Student: The target is a Demequina protein-tyrosine-phosphatase-like N-terminal domain-containing protein, possibly just one domain: MTLAPANGYDREAHPEHVERALVDAIDHLAEHFPEFERDEVARVVRHSYASLSRRAHVHQHLVTLAEHSAWQHLHDLRALEARAAKG

The starting binder is an antibody Fv: VH: QVQLVQSGAEVKKPGSSVKVSCKASGGTIDFLIIHWVRQAPGQGLEWMGGIALMENIADYNQRFKGRVTITADESTSTAYMELSSLRSEDTAVYYCARFGFDDDDDPDSGYWGQGTLVTVSS VL: DIVMTQTPLSLSVTPGQPASISCRSSQSLREYDGSSTLHWYLQKPGQSPQLLIYFASIRASGVPDRFSGSGSGTDFTLKISRVEAEDVGVYYCMQRFESPYTFGQGTKLEIK

Predicted structure:
């Protein structure tokens, strides 16, 4: 059973589908960034999604945007941590 | 949302040091990474390094290692770039920046500071 | 370090005419998901750089649709379908594939 809004102002899929997509994004990024714990990756992804979703829901691709934003952050953090250790 | 405000222009002598500040205001400091990019007069952009403010972890372009130190003060949401042993070729505008993609509604959008002119002359 | 090479370094364009700028990287910028970590910035006279295109082809917020980016891997193109006076400035490509992050030399766009 879906509780989709009558006027379509929420363009995202059913909430359970959003959660599955977030978990898939977290798992995908955690595999790509094995140097970070999965909980840390999850926190970055969920922060990005929450930040994007606090605005109007103008895009159907919020999870994809959150994954891209999280990827950019983790990519920079990887570079910073690797260089700091090398000194 | 997040704004990056830099300290004012400086005139320095060769051999001295300069320390430029970059204050981040608005938004949360979690996940904030500040990069430093310089631009000599009439020249292109050159990445110097960056710092993750919460983690206080810095990375440097090896061209500048030994002369540049990037630090942060989490309590004031301020990043600092110090360049030592200044030479005349270090005359440039120094920018702090947040790299990202831009969405009008995204508080994590990329922003550049206004730039700080550092002039190195005798 | 990844070297970014822009051509041309200077363009002089009649208003309303198209412009095209090439950026080539010394190695592939393609990530695991097929996207390329290549970004375009515009620096208008007297201003800080501003993001124009990210991931090779996605326009930043507020960027007119006359700007488009394309390419993947090592060869990238920024096109302006109809140049306007407000488009003057220097265009830079930047790779964020690996540190140190590097920029192309810049392409100065002027109005004839």
């Amino acid at each position: 059973m879906t509780l989709a809004p009558a006027n379509g102002y929420d363009r995202e899929a059913h909430p359970e589908h959003v959660e599955r997509a977030l978990v898939d994004a977290i798992d995908h990024l955690a595999e790509h960034f094995p140097e970070f714990e999965r909980d840390e990756v999850a926190r970055v992804v969920r922060h990005s999604y929450a930040s994007l979703s606090r605005r109007a829901h103008v895009h159907q691709h919020l999870v994809t945007l959150a994954e891209h934003s999280a990827w950019q952050h983790l990519h920079d953090l990887r570079a910073l941590e690797a260089r700091a250790a090398k000194g | 949302q997040v704004q990056l405000v830099q300290s004012g222009a400086e005139v320095k002598k060769p051999g001295s040091s300069v320390k430029v500040s970059c204050k981040a205001s608005g938004g949360t400091i979690d996940f904030l990474i500040i990069h430093w990019v310089r631009q000599a007069p009439g020249q292109g952009l050159e990445w110097m390094g960056g710092i993750a403010l919460m983690e206080n972890i810095a990375d440097y372009n090896q061209r500048f290692k030994g002369r540049v130190t990037i630090t942060a003060d989490e309590s004031t949401s301020t990043a600092y770039m110090e360049l030592s042993s200044l030479r005349s070729e270090d005359t440039a505008v120094y920018y702090c920046a947040r790299f990202g993609f831009d969405d009008d509604d995204d508080p994590d959008s990329g922003y550049w500071g206004q730039g700080t002119l550092v002039t190195v002359s005798s | 370090d990844i070297v970014m090479t822009q051509t041309p370094l200077s363009l002089s364009v009649t208003p309303g005419q198209p412009a095209s700028i090439s950026c080539r990287s010394s190695q592939s910028l393609r990530e695991y998901d097929g996207s390329s970590t290549l970004h375009w910035y515009l620096q208008k006279p007297g201003q800080s750089p501003q993001l124009l295109i990210y991931f090779a082809s996605i326009r930043a917020s507020g960027v007119p649709d006359r700007f488009s980016g394309s390419g993947s891997g090592t060869d990238f193109t920024l096109k302006i379908s109809r140049v306007e006076a407000e488009d003057v400035g220097v265009y830079y490509c930047m790779q964020r594939f690996e540190s140190p992050y590097t920029f192309g030399q810049g392409t100065k766009l002027e109005i004839k």

What is the site like?

Tutor: It is mostly helical, mixing charged, polar and hydrophobic side chains. HC and LC mark the binder's heavy and light chains, each numbered sequentially. Every structure and outcome here is computed, with no experimental confirmation.

Student: Do tyrosines in place of HC His35 and HC Asp106, with asparagine in place of LC Arg96, improve or spoil binding?

Tutor: They spoil predicted binding. Neither this variant nor the start docks reliably, so contacts cannot explain why.

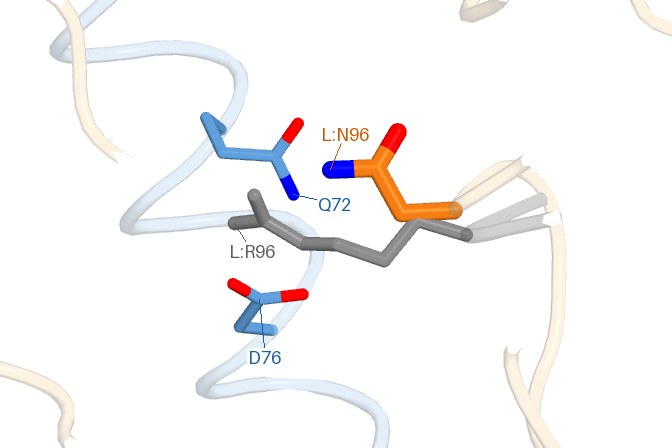
Asparagine in place of LC Arg96, with target Gln72 and Asp76 (old side chain gray, new orange, target blue). Each close-up shows one of several predicted models, with close polar atoms joined by dashes; the description keeps to bonds found in a majority of the models.

Student: Any benefit from isoleucine in place of HC Asp59, histidine in place of LC Tyr32 and tyrosine in place of LC Arg96?

Tutor: None; they are a predicted liability. Two charges disappear, and the binder's placement stays uncertain.

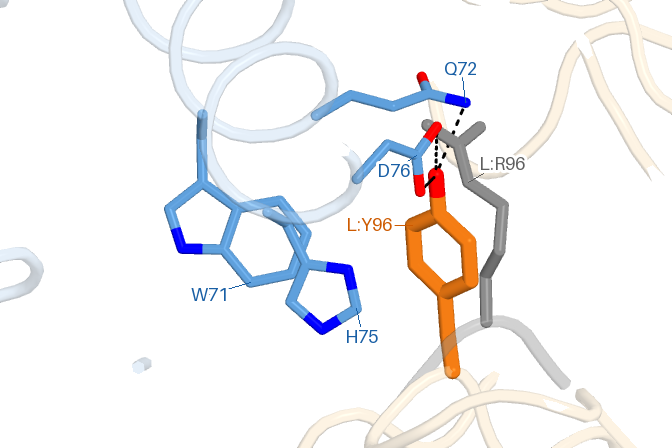
Tyrosine in place of LC Arg96, with target Trp71, Gln72, His75 and Asp76.

Student: Does it bind better with aspartate, leucine and alanine in place of HC Phe31, Glu55 and Pro107, respectively, plus serine in place of LC Phe97?

Tutor: No, modelled binding worsens. Two aromatic rings go, but no dependable structure shows whether that matters.

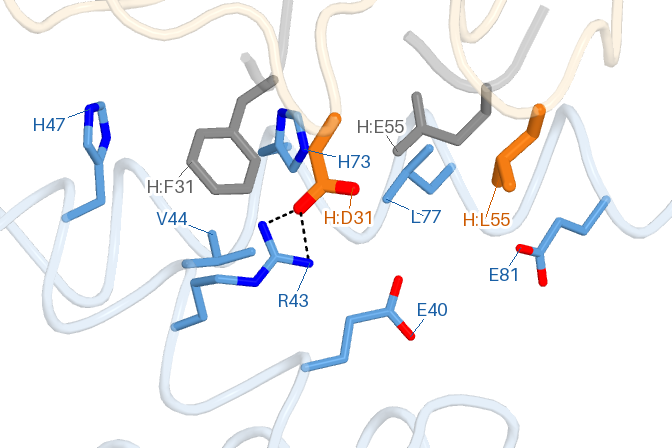
Aspartate and leucine in place of HC Phe31 and Glu55, with target Arg43, His47 and Leu77.

Student: True or false: valine and isoleucine in place of HC Ile57 and Phe101, with arginine and serine in place of LC Glu31 and Tyr32, boost affinity.

Tutor: False; predicted affinity stays about level, so the start remains the working design. A defined arrangement does emerge: HC Val57 rests against target Leu80 and Ala84, and HC Ile101 against target Ser69. LC Arg31 hydrogen-bonds to target His68 and lies against Trp71, while LC Ser32 finds no lasting partner.

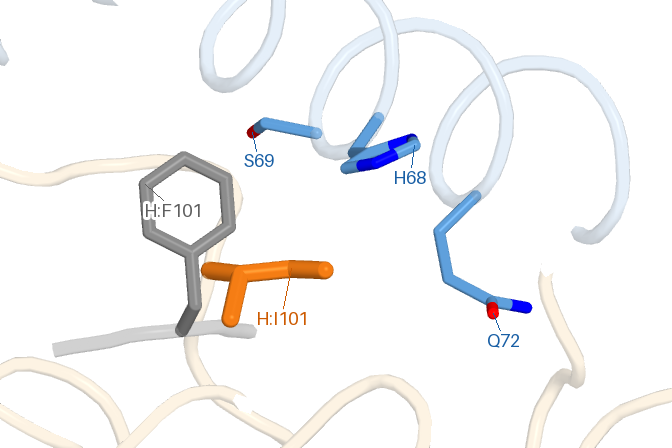
Isoleucine in place of HC Phe101, old binder superimposed on the new pose, with target His68, Ser69 and Gln72.

Student: How does binding shift with phenylalanine and glutamine in place of HC Ala52 and Asp108, and tyrosines in place of LC Arg96 and Glu98?

Tutor: Downward, in the prediction. The added aromatics bring no trustworthy interface to interpret.

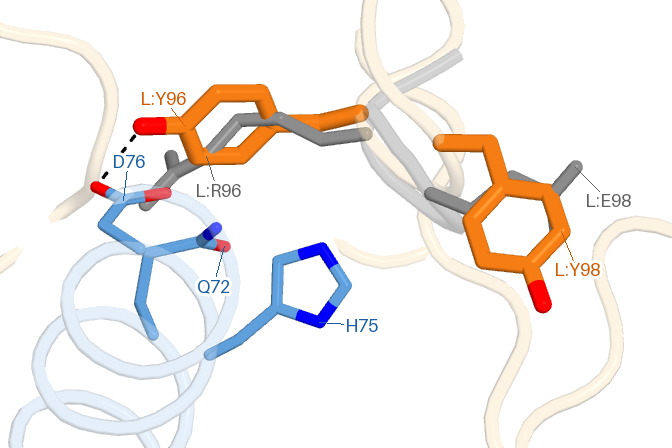
Tyrosines in place of LC Arg96 and Glu98, with target Gln72, His75 and Asp76.

Student: Does glutamate in place of HC Asp103, with leucine and glycine in place of LC Glu31 and Phe97, help or hurt?

Tutor: Seemingly neither, as computed, so none is kept. Still, contacts become readable: HC Glu103 forms a salt bridge with target Arg55, LC Leu31 meets target Trp71, and the LC Gly97 backbone hydrogen-bonds to target His75.

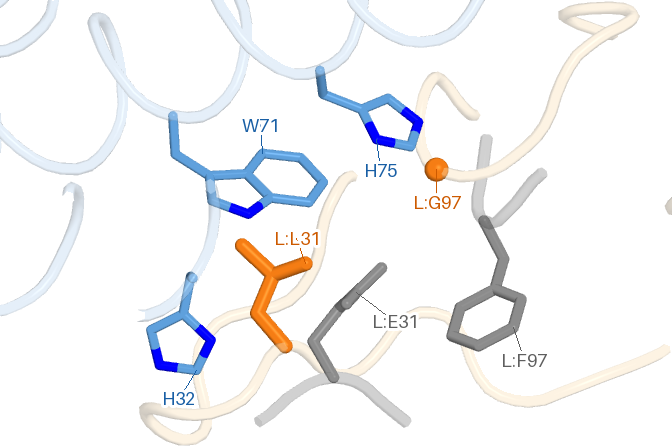
Leucine and glycine in place of LC Glu31 and Phe97, with target His32, Trp71 and His75.

Student: Any gain from isoleucine in place of HC Phe101, with serine and histidine in place of LC Thr37 and Tyr101?

Tutor: No, a predicted loss. All three side chains shrink, and the docking is too uncertain to supply a reason.

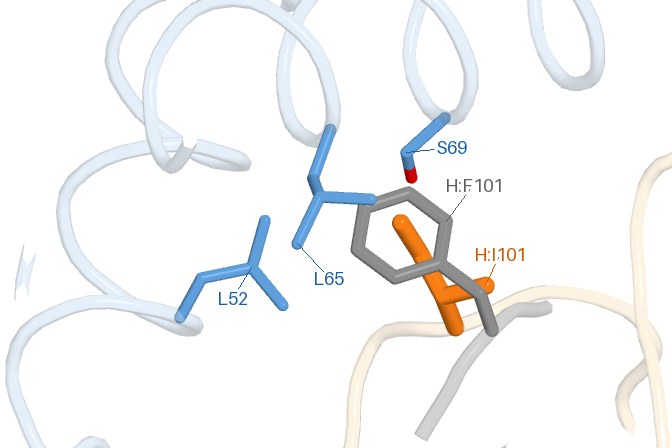
Isoleucine in place of HC Phe101, old binder superimposed on the new pose, with target Leu52, Leu65 and Ser69.

Student: Do serine, phenylalanine, leucine and glutamine in place of HC Phe31, Gly50, Glu55 and Asp105 strengthen binding?

Tutor: No, it is expected to weaken. Two negative charges go, and the interface remains unresolved.

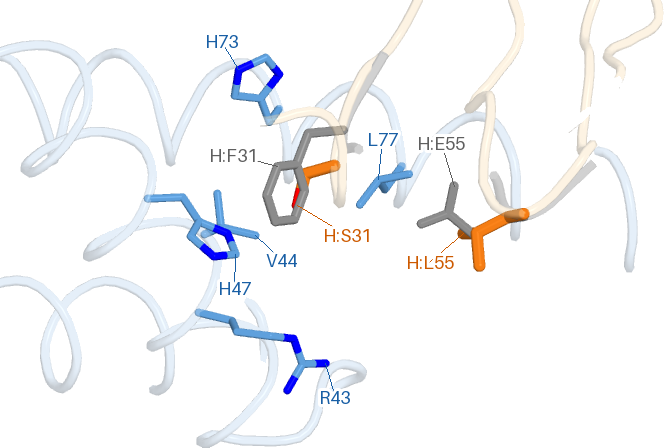
Serine and leucine in place of HC Phe31 and Glu55, with target Val44, His47 and Leu77.

Student: True or false: proline, isoleucine and asparagine in place of HC Gly100, Phe101 and Asp108, plus histidine in place of LC Tyr101, raise affinity.

Tutor: False; computed affinity holds roughly steady. Proline can stiffen a loop, but this variant still lacks a settled position.

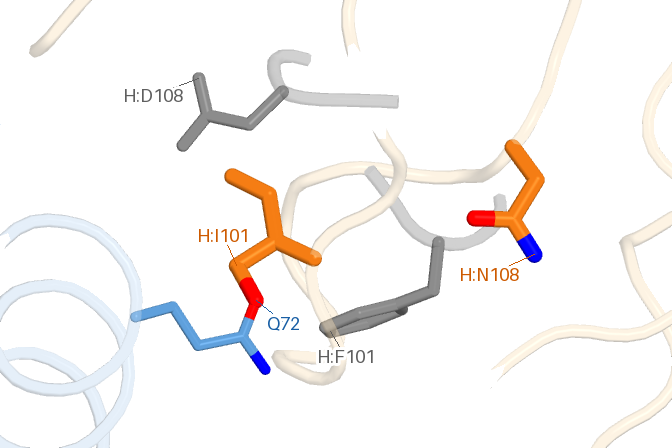
Isoleucine and asparagine in place of HC Phe101 and Asp108, old binder superimposed on the new pose, with target Gln72.

Student: How does binding move with tyrosines in place of HC Phe31 and LC Glu98?

Tutor: It is predicted to fall. The HC mutation adds only a hydroxyl, but without clear contacts or a separate variant, neither mutation can be blamed.

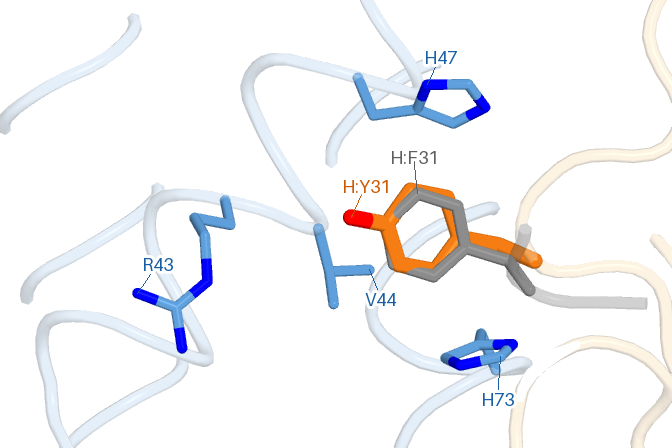
Tyrosine in place of HC Phe31, with target Arg43, Val44, His47 and His73.

Student: Do histidine, tyrosine and serine in place of HC Ile33, Ala52 and Asp103, with tyrosine in place of LC Ser99, improve or spoil things?

Tutor: They spoil modelled binding. Four loops change at once, with no reliable complex to explain the loss.

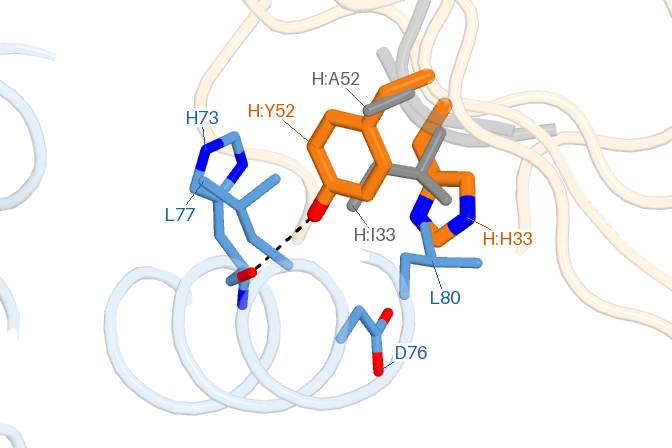
Histidine and tyrosine in place of HC Ile33 and Ala52, with target His73, Asp76, Leu77 and Leu80.

Student: Any benefit from isoleucine in place of HC His35 and histidine in place of LC Tyr32?

Tutor: No predicted benefit or harm. Neither new residue consistently reaches the target, and the start is still the working design.

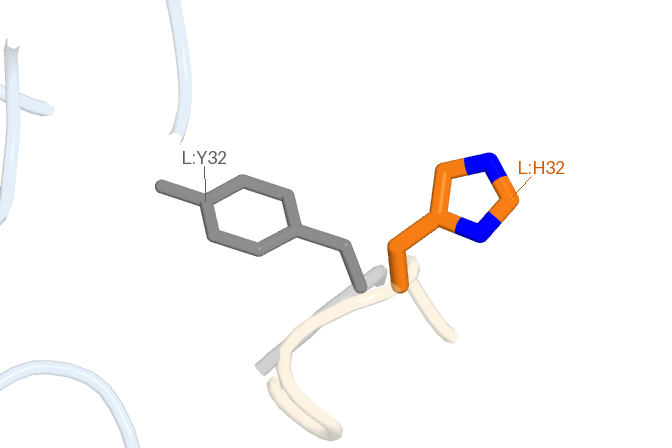
Histidine in place of LC Tyr32, old binder superimposed on the new pose, with no target residue near enough to draw.

Student: Does it bind better with glutamate and valine in place of HC Asp30 and Ile57, and arginine and serine in place of LC Glu31 and Thr37?

Tutor: Yes, predicted binding rises, and this becomes the working design. Where placement was uncertain, HC Glu30 in CDR-H1 now forms a salt bridge with target Arg43, perhaps through its longer reach. HC Val57 in CDR-H2 nestles against target Leu80, Glu81 and Ala84. In CDR-L1, LC Arg31 again engages target His68 and Trp71, and LC Ser37 hydrogen-bonds to target Gln72. The valine and arginine also appear in an earlier neutral variant, so their companions probably matter.

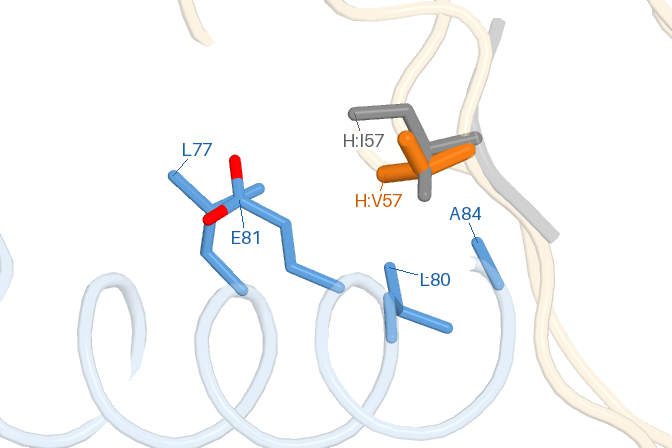
Valine in place of HC Ile57, with target Leu77, Leu80, Glu81 and Ala84.

Student: True or false: histidine and aspartate in place of HC Arg98 and Gly100 boost affinity.

Tutor: True, computed affinity rises, and both are kept. Neither original CDR-H3 residue holds a lasting target contact, nor does HC His98. HC Asp100, however, hydrogen-bonds to target Ser69, and HC Ile33 gains hydrophobic contact with target Leu77. Both contacts may help, though the mutations' effects cannot be separated.

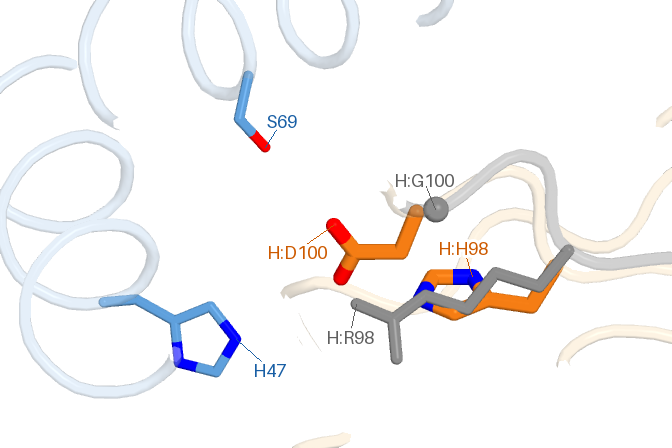
Histidine and aspartate in place of HC Arg98 and Gly100, with target His47 and Ser69.

Student: How does binding shift with glutamate and serine in place of HC Asp103 and Asp104, and lysine in place of LC Arg31?

Tutor: Sharply upward in the prediction, so all three are kept. HC Glu103 grazes target Ser51 and Arg55, where aspartate had no stable contact. HC Ser104 only brushes target Arg55, losing the earlier packing and backbone hydrogen bond. LC Lys31 preserves arginine's contacts with target His68 and Trp71. These contacts do not explain so large a gain.

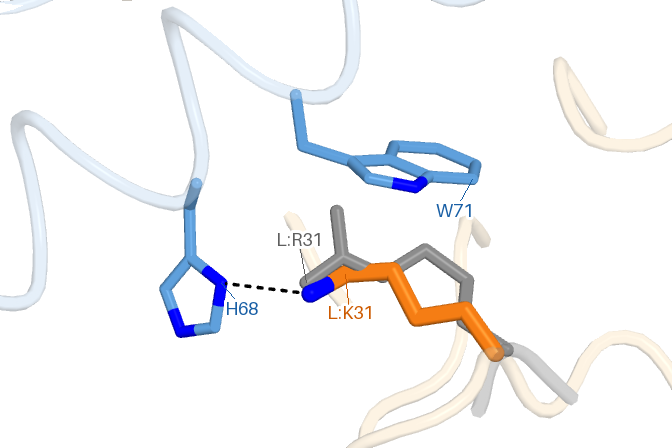
Lysine in place of LC Arg31, with target His68 and Trp71.

Student: Which design is best overall?

Tutor: That one, with a confidently modelled interface and far better predicted binding than the start. It carries HC Glu30, Val57, His98, Asp100, Glu103 and Ser104, plus LC Lys31 and Ser37: VH: QVQLVQSGAEVKKPGSSVKVSCKASGGTIEFLIIHWVRQAPGQGLEWMGGIALMENVADYNQRFKGRVTITADESTSTAYMELSSLRSEDTAVYYCAHFDFDESDDPDSGYWGQGTLVTVSS VL: DIVMTQTPLSLSVTPGQPASISCRSSQSLRKYDGSSSLHWYLQKPGQSPQLLIYFASIRASGVPDRFSGSGSGTDFTLKISRVEAEDVGVYYCMQRFESPYTFGQGTKLEIK

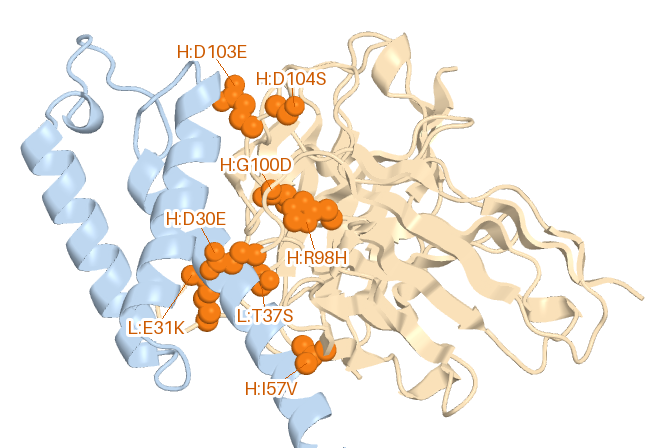
The final complex, target pale blue and binder pale orange, with side chains differing from the start as orange spheres.

Student: What does this target want from a binder?

Tutor: The predictions favor hydrophobic side chains along its helices: HC Phe31 against target Val44, His47 and His73, HC Ile33 and Val57 around target Leu80, and LC Tyr32 and Phe55 against target Trp71. HC Phe101 covers target Ser69 and Gln72.

They also favor complementary charges, pairing HC Glu30 with target Arg43, HC Asp59 with target Arg83, and LC Arg96 with target Asp76. That aspartate also hydrogen-bonds with HC His35 and LC Tyr101, while polar LC Lys31 and Ser37 bond to target His68 and Gln72.

The predictions discourage replacing HC Phe31 or LC Arg96, or putting aromatics at HC Ala52. Even leucine in place of HC Glu55, which sits near the like charges of target Glu40 and Glu81, appears only in poorer variants. Each of these changes comes with other mutations, so the cautions remain inferences.